Side-chain substitutions in a minibinder against a DMP19 domain protein

The surface covered by the binder was mostly helical and rich in acidic side chains, with methionine, valine and tyrosine offering patches for packing. It belonged to the DNA mimic protein DMP19 C-terminal domain-containing protein from Tessaracoccus, and an 83-residue minibinder lay across it using three strands and a loop.

Target sequence: MSNLDGIWNRALDGGGEGDGDIALAAALIFHGLVMNGGALHAVETIDPEELSEAKEGYRWLGLDQVAELIKRIEAESAEVVGDVEALEDLEQSADDDYYALIPDDAALQEALEAKYAEEPDAFDEA

Starting binder sequence: HPEPIVVTFRDGDLDVETRIRIRPNPYSDGWLVRFLFVIRDSRGEILKLLRAYVNLNRAELEEVRRHPEAGARFYYGLALAAQ

Structure prediction before any mutation:
């Protein structure tokens, strides 16, 4: 119905060439992995280039705390290789922290809405 | 803070400890169920870790709770095939 709905739905498939479209699509790739297996799963599964783009995408959307969380999960996961209980602890805390920041799609939709109001030209027409 | 369900089974000479975490899926109906397969050689050394994630409805979750080793073996096979 709204332009925001069109931008969101397009970004789920990686569509749109504006800086905002690119940021949203990159964040939605990571968010989709979190929905499938949690935040540690997402960090371990995503391609390194896509992870970098996701962090930049969250920052562009004004969700800097999510980008910082991802960075911490990366660093901590490297430190606990081979330690099953430490990995399970990290898995749980990573999920708890991400769910607190992004409890549902609304947190991302509200970030999109704010950036669209601020910079509508950053998005292709929908 | 619920502890994971833990079951162990053999894969040839390998010992497969499976740690099953269950939590409500915050993004959809159902439960996010994670199988962590801790694969050990005959000396007890961890050879490999594998994971499988699945979103289960209530009936599927109760099947895993009732028969956790059968569930573990099934998702272990899927995780191996995805290698």
């Amino acid at each position: 119905m709204s332009n925001l709905d069109g931008i969101w739905n397009r970004a789920l498939d990686g569509g749109g060439e504006g800086d905002g479209d690119i940021a949203l699509a990159a964040a939605l790739i990571f968010h989709g992995l979190v929905m499938n297996g949690g935040a540690l799963h997402a960090v371990e599964t995503i391609d390194p280039e896509e992870l970098s783009e996701a962090k930049e995408g969250y920052r562009w959307l004004g969700l800097d705390q999510v980008a910082e969380l991802i960075k911490r999960i990366e660093a901590e996961s490297a430190e606990v290789v081979g330690d099953v209980e430490a990995l399970e602890d990290l898995e749980q805390s990573a999920d708890d922290d991400y769910y607190a920041l992004i409890p549902d799609d609304a947190a991302l939709q509200e970030a999109l809405e704010a950036k669209y109001a601020e910079e509508p030209d950053a998005f292709d027409e929908a | 803070h619920p502890e994971p369900i833990v079951v162990t089974f053999r894969d040839g000479d390998l010992d497969v400890e499976t740690r099953i975490r269950i939590r409500p899926n915050p993004y959809s109906d159902g439960w996010l169920v994670r199988f962590l397969f801790v694969i050990r050689d005959s000396r007890g050394e961890i050879l490999k870790l594998l994971r499988a994630y699945v979103n289960l409805n209530r009936a599927e979750l109760e099947e895993v709770r009732r028969h956790p080793e059968a569930g573990a073996r099934f998702y272990y096979g899927l995780a191996l095939a995805a290698q």

All structures were predicted, and changes in binding came from a computational assessment of them, with nothing measured. Each candidate was built on the best design so far and compared with it. Residues belong to the binder unless marked as the target's.

The first candidate was His1Asn + Arg23Lys. His1 had no stable contact, while Arg23, on strand 2, formed salt bridges with target Asp95 and Asp96 and lay against target Tyr99. Predicted affinity was about the same, and the starting design stayed. Lys23 kept only the bridge to target Asp95, suggesting that a positive charge there might suffice.

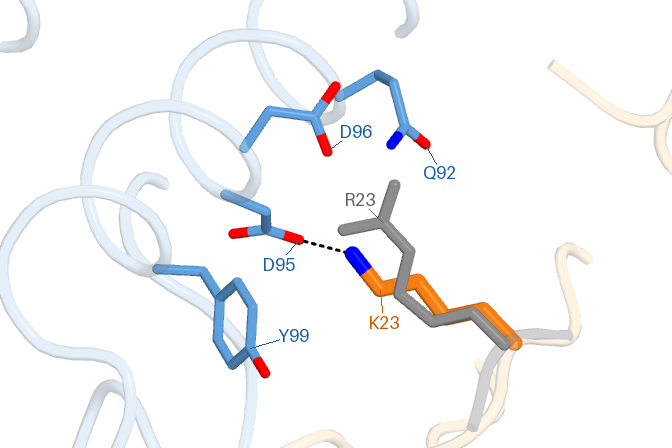
Arg23Lys near target Asp95, Asp96 and Tyr99, with the old side chain gray, the new one orange and target residues blue. Each close-up shows one of several predicted models, with close polar atoms joined by dashes; the text follows the consensus of the predictions, so the two can differ.

In Leu32Gln + Ile46Ala, the strand 3 leucine had rested on target Gly37, and the loop isoleucine had grazed target Gly82 and Val84. The pair was predicted to weaken binding greatly. Gln32 hydrogen-bonded to the backbone of target Met35, and Ala46 made no lasting contact. A polar bond may have been poor compensation for nonpolar packing.

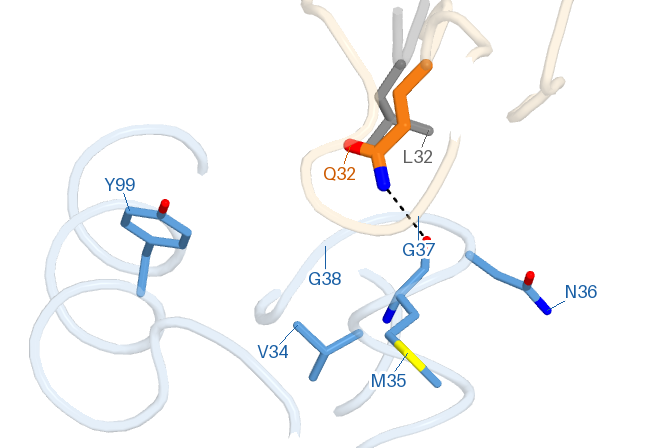
Leu32Gln beside target Met35 and Gly37.

Tyr53Val + Leu78Glu + Ala82Gln changed a strand 4 tyrosine lying against target Gly37 and His41, plus two helix 2 residues outside the interface. This candidate was predicted to bind better and became the best design so far. Val53 kept both contacts, so the large ring was apparently unnecessary, while Arg21 shifted from target Glu91 and Asp95 to target Glu88. The helix substitutions may also have contributed.

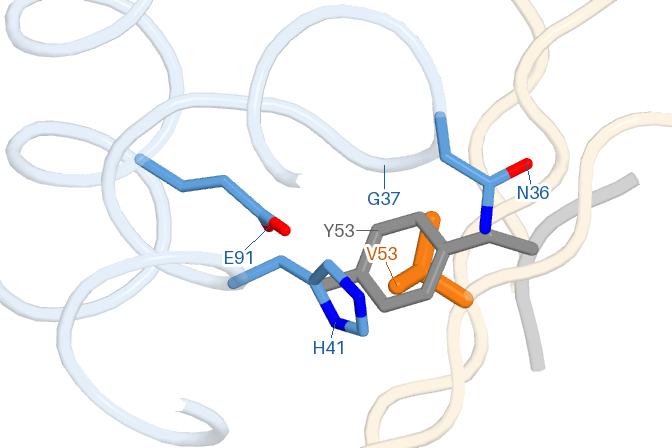
Tyr53Val beside target Gly37 and His41.

Next came His1Asp + Arg34Gly. His1 now brushed target Asp89, while Arg34, on strand 3, bonded to the backbone of target Gly37 and paired with target Glu91 and Asp95. The calculation favored the candidate, and both substitutions were carried forward. Neither new residue held a contact, but Arg23 gained a bridge to target Glu91. Removing a long arginine perhaps eased crowding among neighboring positive charges.

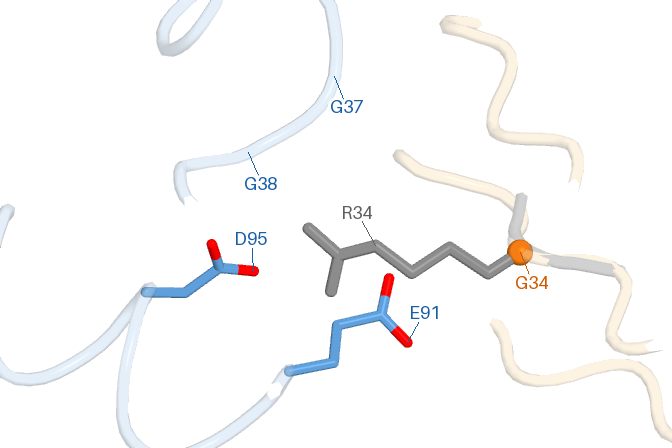
Arg34Gly near target Gly37, Glu91 and Asp95.

Of the positions in Glu3Tyr + Leu49Phe + Phe74Leu, only Leu49 on strand 4 met the target, at its Gly82 and Val84. Predicted affinity was lower. Phe49 kept those partners, but Leu36 lost target Glu88 and Val38 lost target Val84, as though the ring had propped its neighbors away.

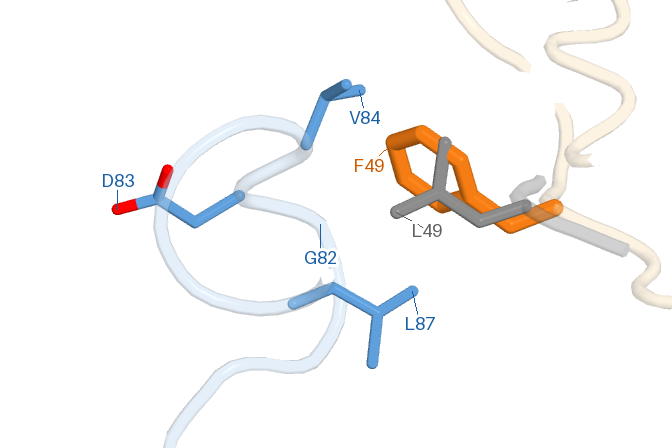
Leu49Phe beside target Gly82, Val84 and Leu87.

Lys48Val + His67Asn + Ala81Arg altered strand 4, a loop and helix 2 at positions with no regular target partner. Predicted binding was essentially unchanged, and the substitutions were not kept. The new side chains also stayed off the target, probably explaining the indifference, although Tyr27 lost contact with target Asp104.

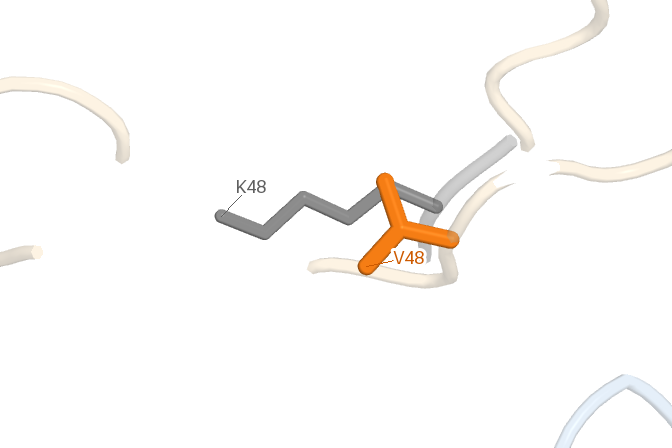
Lys48Val, with no target residue near enough to draw.

Arg21Met + Leu32Pro + Ile46Lys replaced the strand 2 partner of target Glu88, the leucine over target Gly37 and the isoleucine skimming target Gly82 and Val84. It was expected to be a far weaker binder, and could not be placed reliably on the target. Proline lacks the backbone hydrogen used in strand pairing, so a disturbed sheet may have compounded the loss of charge at position 21.

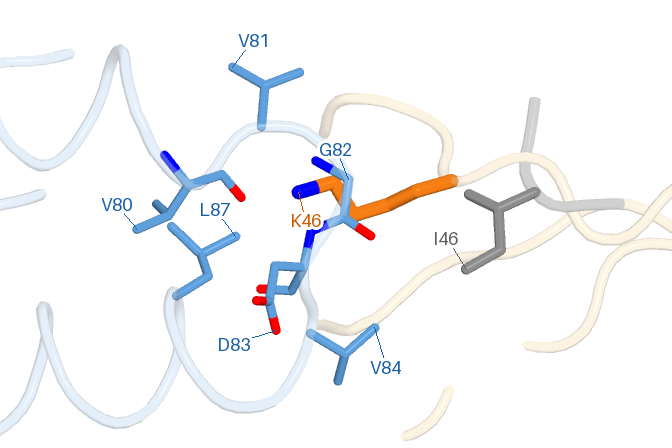
Ile46Lys, overlaid on the earlier design's pose, near target Gly82, Asp83 and Val84.

Arg19Val + Arg21Gln + Leu36Gln centered on target Glu88, which both arginines bridged. Leu36, on strand 3, packed against target Val84, Leu87 and Glu88, and Arg19 also touched that valine. The calculation strongly disfavored the candidate and gave no dependable binding arrangement. Charge pairing and nonpolar cover were probably lost together.

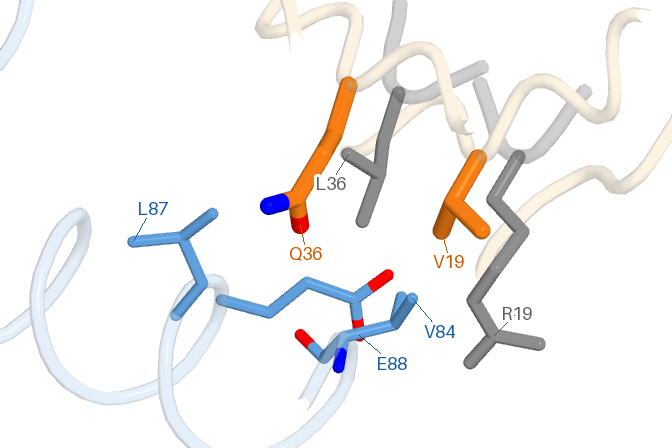
Leu36Gln and Arg19Val near target Val84, Leu87 and Glu88.

In Arg23His + Tyr27Phe + Arg51Ile, Arg23 had bridged target Glu91 and Asp95, and Arg51 on strand 4 had bridged target Glu44 and Glu91. The loop residue Tyr27 had nestled among target Met35, Tyr98, Tyr99, Pro103 and Asp104, bonding to the backbone of target Ile102. Predicted affinity fell sharply. The complex was too uncertain to interpret, but removing arginines facing an acidic surface was a plausible cause.

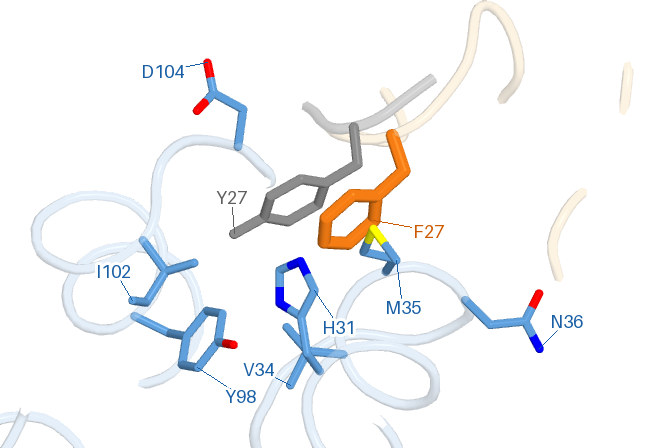
Tyr27Phe, overlaid on the earlier design's pose, near target Met35, Tyr98 and Ile102.

Arg23Tyr + Asn25Glu + Leu32Met changed the partner of target Glu91 and Asp95, a loop asparagine bonded to the backbone of target Met35, and the cover over target Gly37. It was predicted to bind much worse, with no trustworthy placement. Removing a positive charge while adding a negative one likely suited this surface poorly.

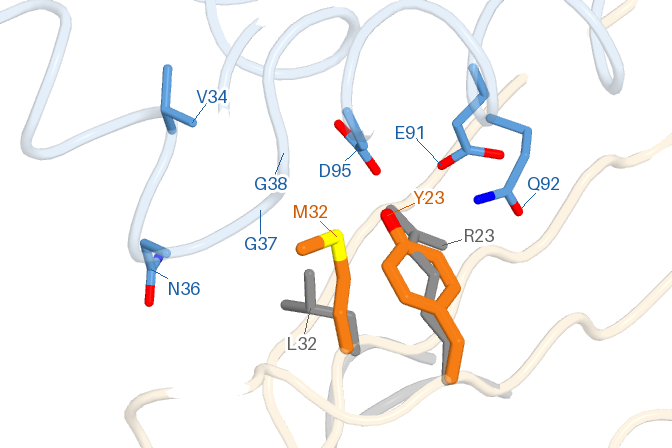
Arg23Tyr and Leu32Met, overlaid on the earlier design's pose, near target Gly37, Glu91 and Asp95.

Arg23Glu + Leu32Asn + Val38Trp involved the same arginine and leucine, along with a strand 3 valine resting on target Val84. This combination was predicted to weaken binding severely, and its position on the target was unresolved. Glu23 could have repelled the acids that arginine attracted, and tryptophan may have been too bulky.

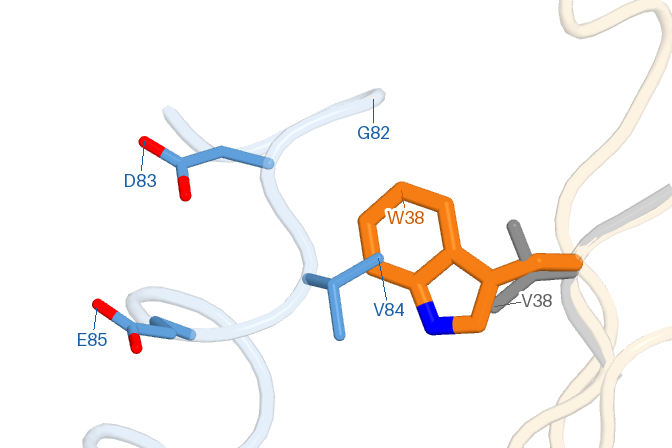
Val38Trp, overlaid on the earlier design's pose, near target Asp83 and Val84.

Tyr27Phe + Val38Phe exchanged the tyrosine bonded to target Ile102 and the valine against target Val84. Predicted affinity was far lower. Phe27 still lay among target Met35, Tyr98 and Tyr99 but lacked the backbone bond, which suggested a role for the hydroxyl. Phe38 kept target Val84, yet Arg19 and Leu36 lost packing nearby, so added bulk may have shared the blame.

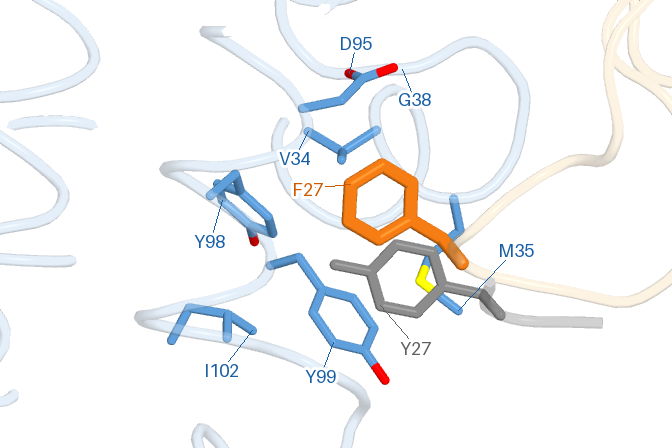
Tyr27Phe among target Met35, Tyr98, Tyr99 and Ile102.

Arg21His + Tyr27Ala + Val53Asn altered that same tyrosine and the residues touching target Glu88 and Gly37. The candidate was heavily disfavored by the calculation. His21 hydrogen-bonded to target Glu88, and Asn53 to target Glu91 and the backbone of target Gly37, while Ala27 reached only target Met35 and Asp104. The new bonds apparently could not repay a lost ring and salt bridge.

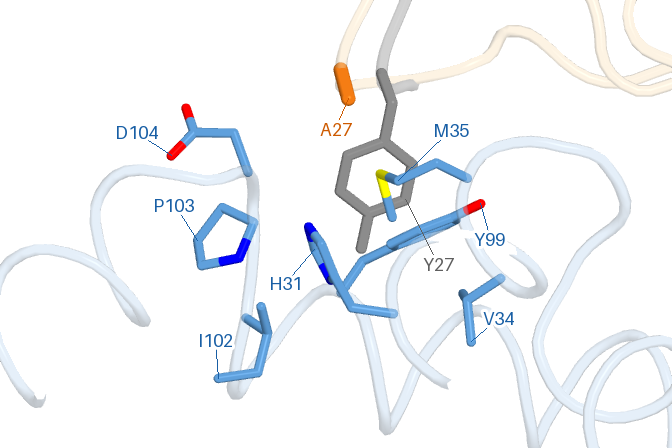
Tyr27Ala near target Met35, Tyr99 and Asp104.

Leu32Phe + Leu36Tyr + Leu49Phe put rings in place of leucines that together covered target Gly37, Gly82, Val84, Leu87 and Glu88. It was expected to be a weaker binder. Phe32 spread across target Met35 through Gly38, but Tyr36 missed target Leu87, and Val38 lost target Val84, as in the earlier Phe49 candidate. Larger side chains seemed to spoil the close fit.

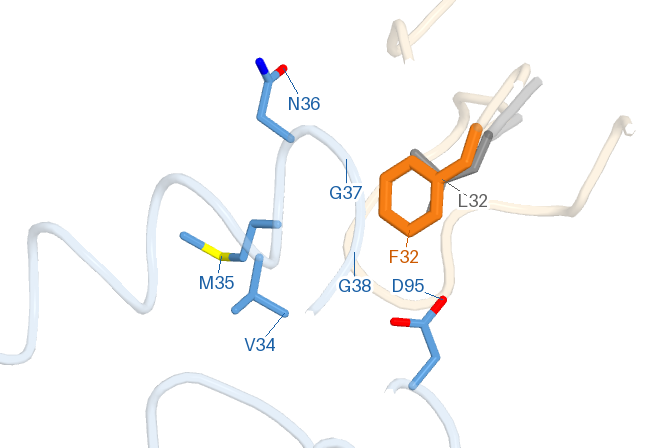
Leu32Phe beside target Met35, Asn36, Gly37 and Gly38.

In Pro26Ile + Val53His + Asn55Lys, the loop proline had leaned on target Tyr99 and the valine on target Gly37, while the asparagine just reached target Asn36. Binding was predicted to be much weaker. No reliable complex emerged, so contacts could not explain the result, though losing proline might have loosened the loop carrying Tyr27.

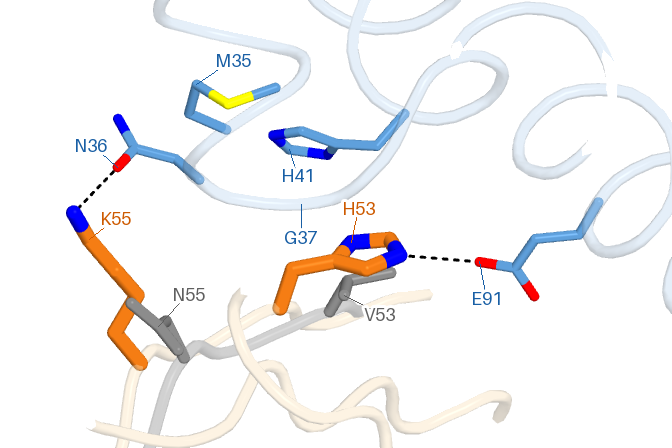
Val53His and Asn55Lys near target Asn36, Gly37 and His41.

Tyr27Ile + Leu32Arg replaced the ring beside target Tyr98 and Tyr99 and the leucine on target Gly37. This candidate was predicted to bind far worse. Ile27 touched only target Met35, and Asn25 lost its backbone bond, although Arg32 kept target Gly37 and bonded to target Tyr99. A branched side chain probably could not fill the tyrosine's place.

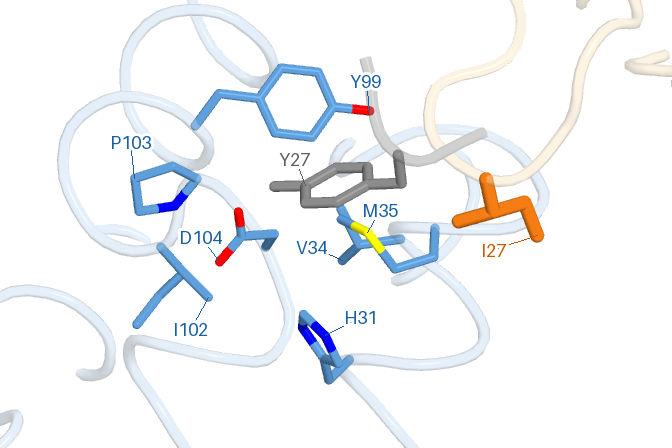
Tyr27Ile near target Met35, Tyr99 and Ile102.

Arg21Lys + Leu32Thr + Leu36Tyr changed the arginine bridging target Glu88 and the leucines over target Gly37 and Val84. Predicted affinity dropped steeply. Lys21 touched target Glu88 without a salt bridge, while Thr32 and Tyr36 preserved the packing partners and Tyr36 added a bond to target Glu91. These modest differences did not fully explain so large a fall.

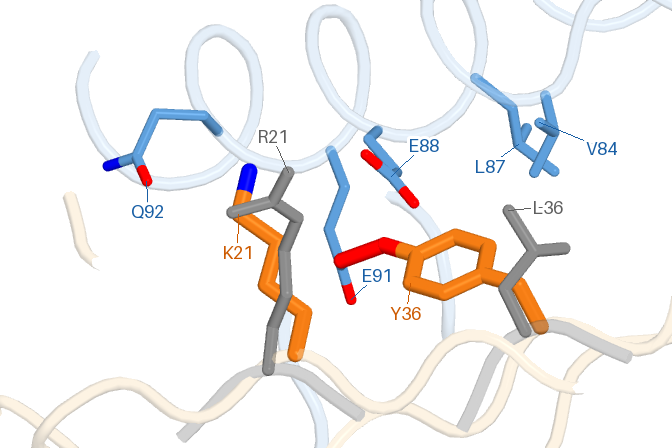
Leu36Tyr and Arg21Lys near target Val84, Glu88 and Glu91.

In Arg23Lys + Gly34Thr + Gln82Ala, only the arginine had engaged the target, at its Glu91 and Asp95. The substitutions were predicted to strengthen binding and were kept. Lys23 retained target Asp95, Thr34 packed against and hydrogen-bonded to target Glu91, and Ala82 stayed clear. Since Lys23 had appeared in a neutral candidate, threonine was a plausible source of the gain, offering contact without arginine's bulk, but it was never tested alone.

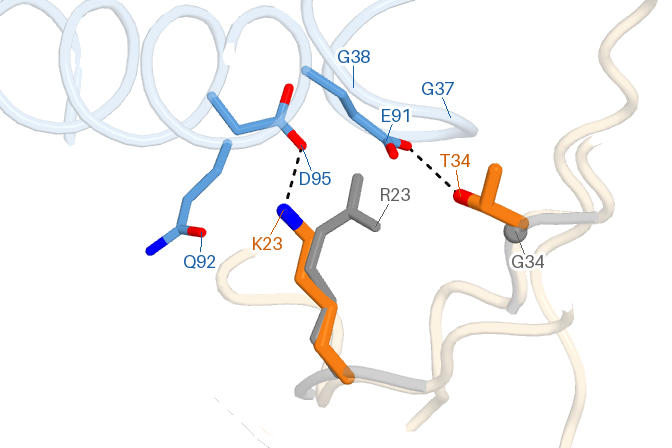
Arg23Lys and Gly34Thr near target Glu91 and Asp95.

This candidate was the best overall and was predicted to bind far better than the start, from which it differed by His1Asp + Arg23Lys + Arg34Thr + Tyr53Val + Leu78Glu.

Final binder sequence: DPEPIVVTFRDGDLDVETRIRIKPNPYSDGWLVTFLFVIRDSRGEILKLLRAVVNLNRAELEEVRRHPEAGARFYYGEALAAQ

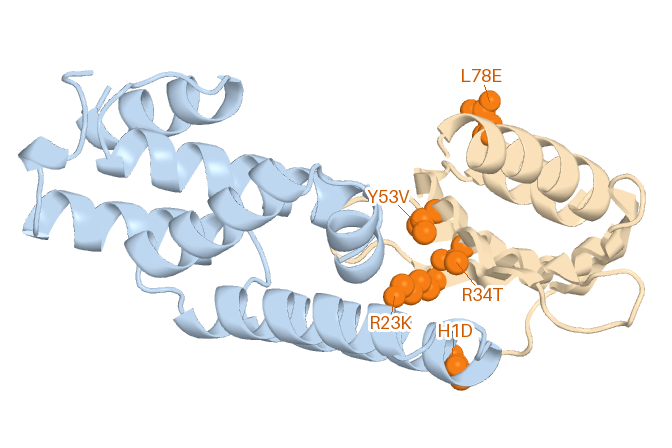
The final complex, with the target pale blue, the binder pale orange and side chains differing from the start as orange spheres.

Because substitutions came in groups, the preferences at each position remained inferences. The predictions favored positive charges facing the target's acids: Arg19 and Arg21 at target Glu88, lysine or arginine at position 23 by target Asp95, and Arg51 between target Glu44 and Glu91. In the loop they favored Asn25, Pro26 and especially Tyr27, which combined aromatic packing with a bond to the target's backbone.

Across the sheet, the predictions favored moderate size: Leu32 and Val53 over target Gly37, Leu36, Val38 and Leu49 along the target helix bearing its Val84 and Glu88, and a small polar Thr34 beside target Glu91. They disfavored candidates that removed the positive charge at position 21 or 23, replaced Tyr27, or exchanged those leucines and valines for aromatic or polar side chains, even when new hydrogen bonds formed.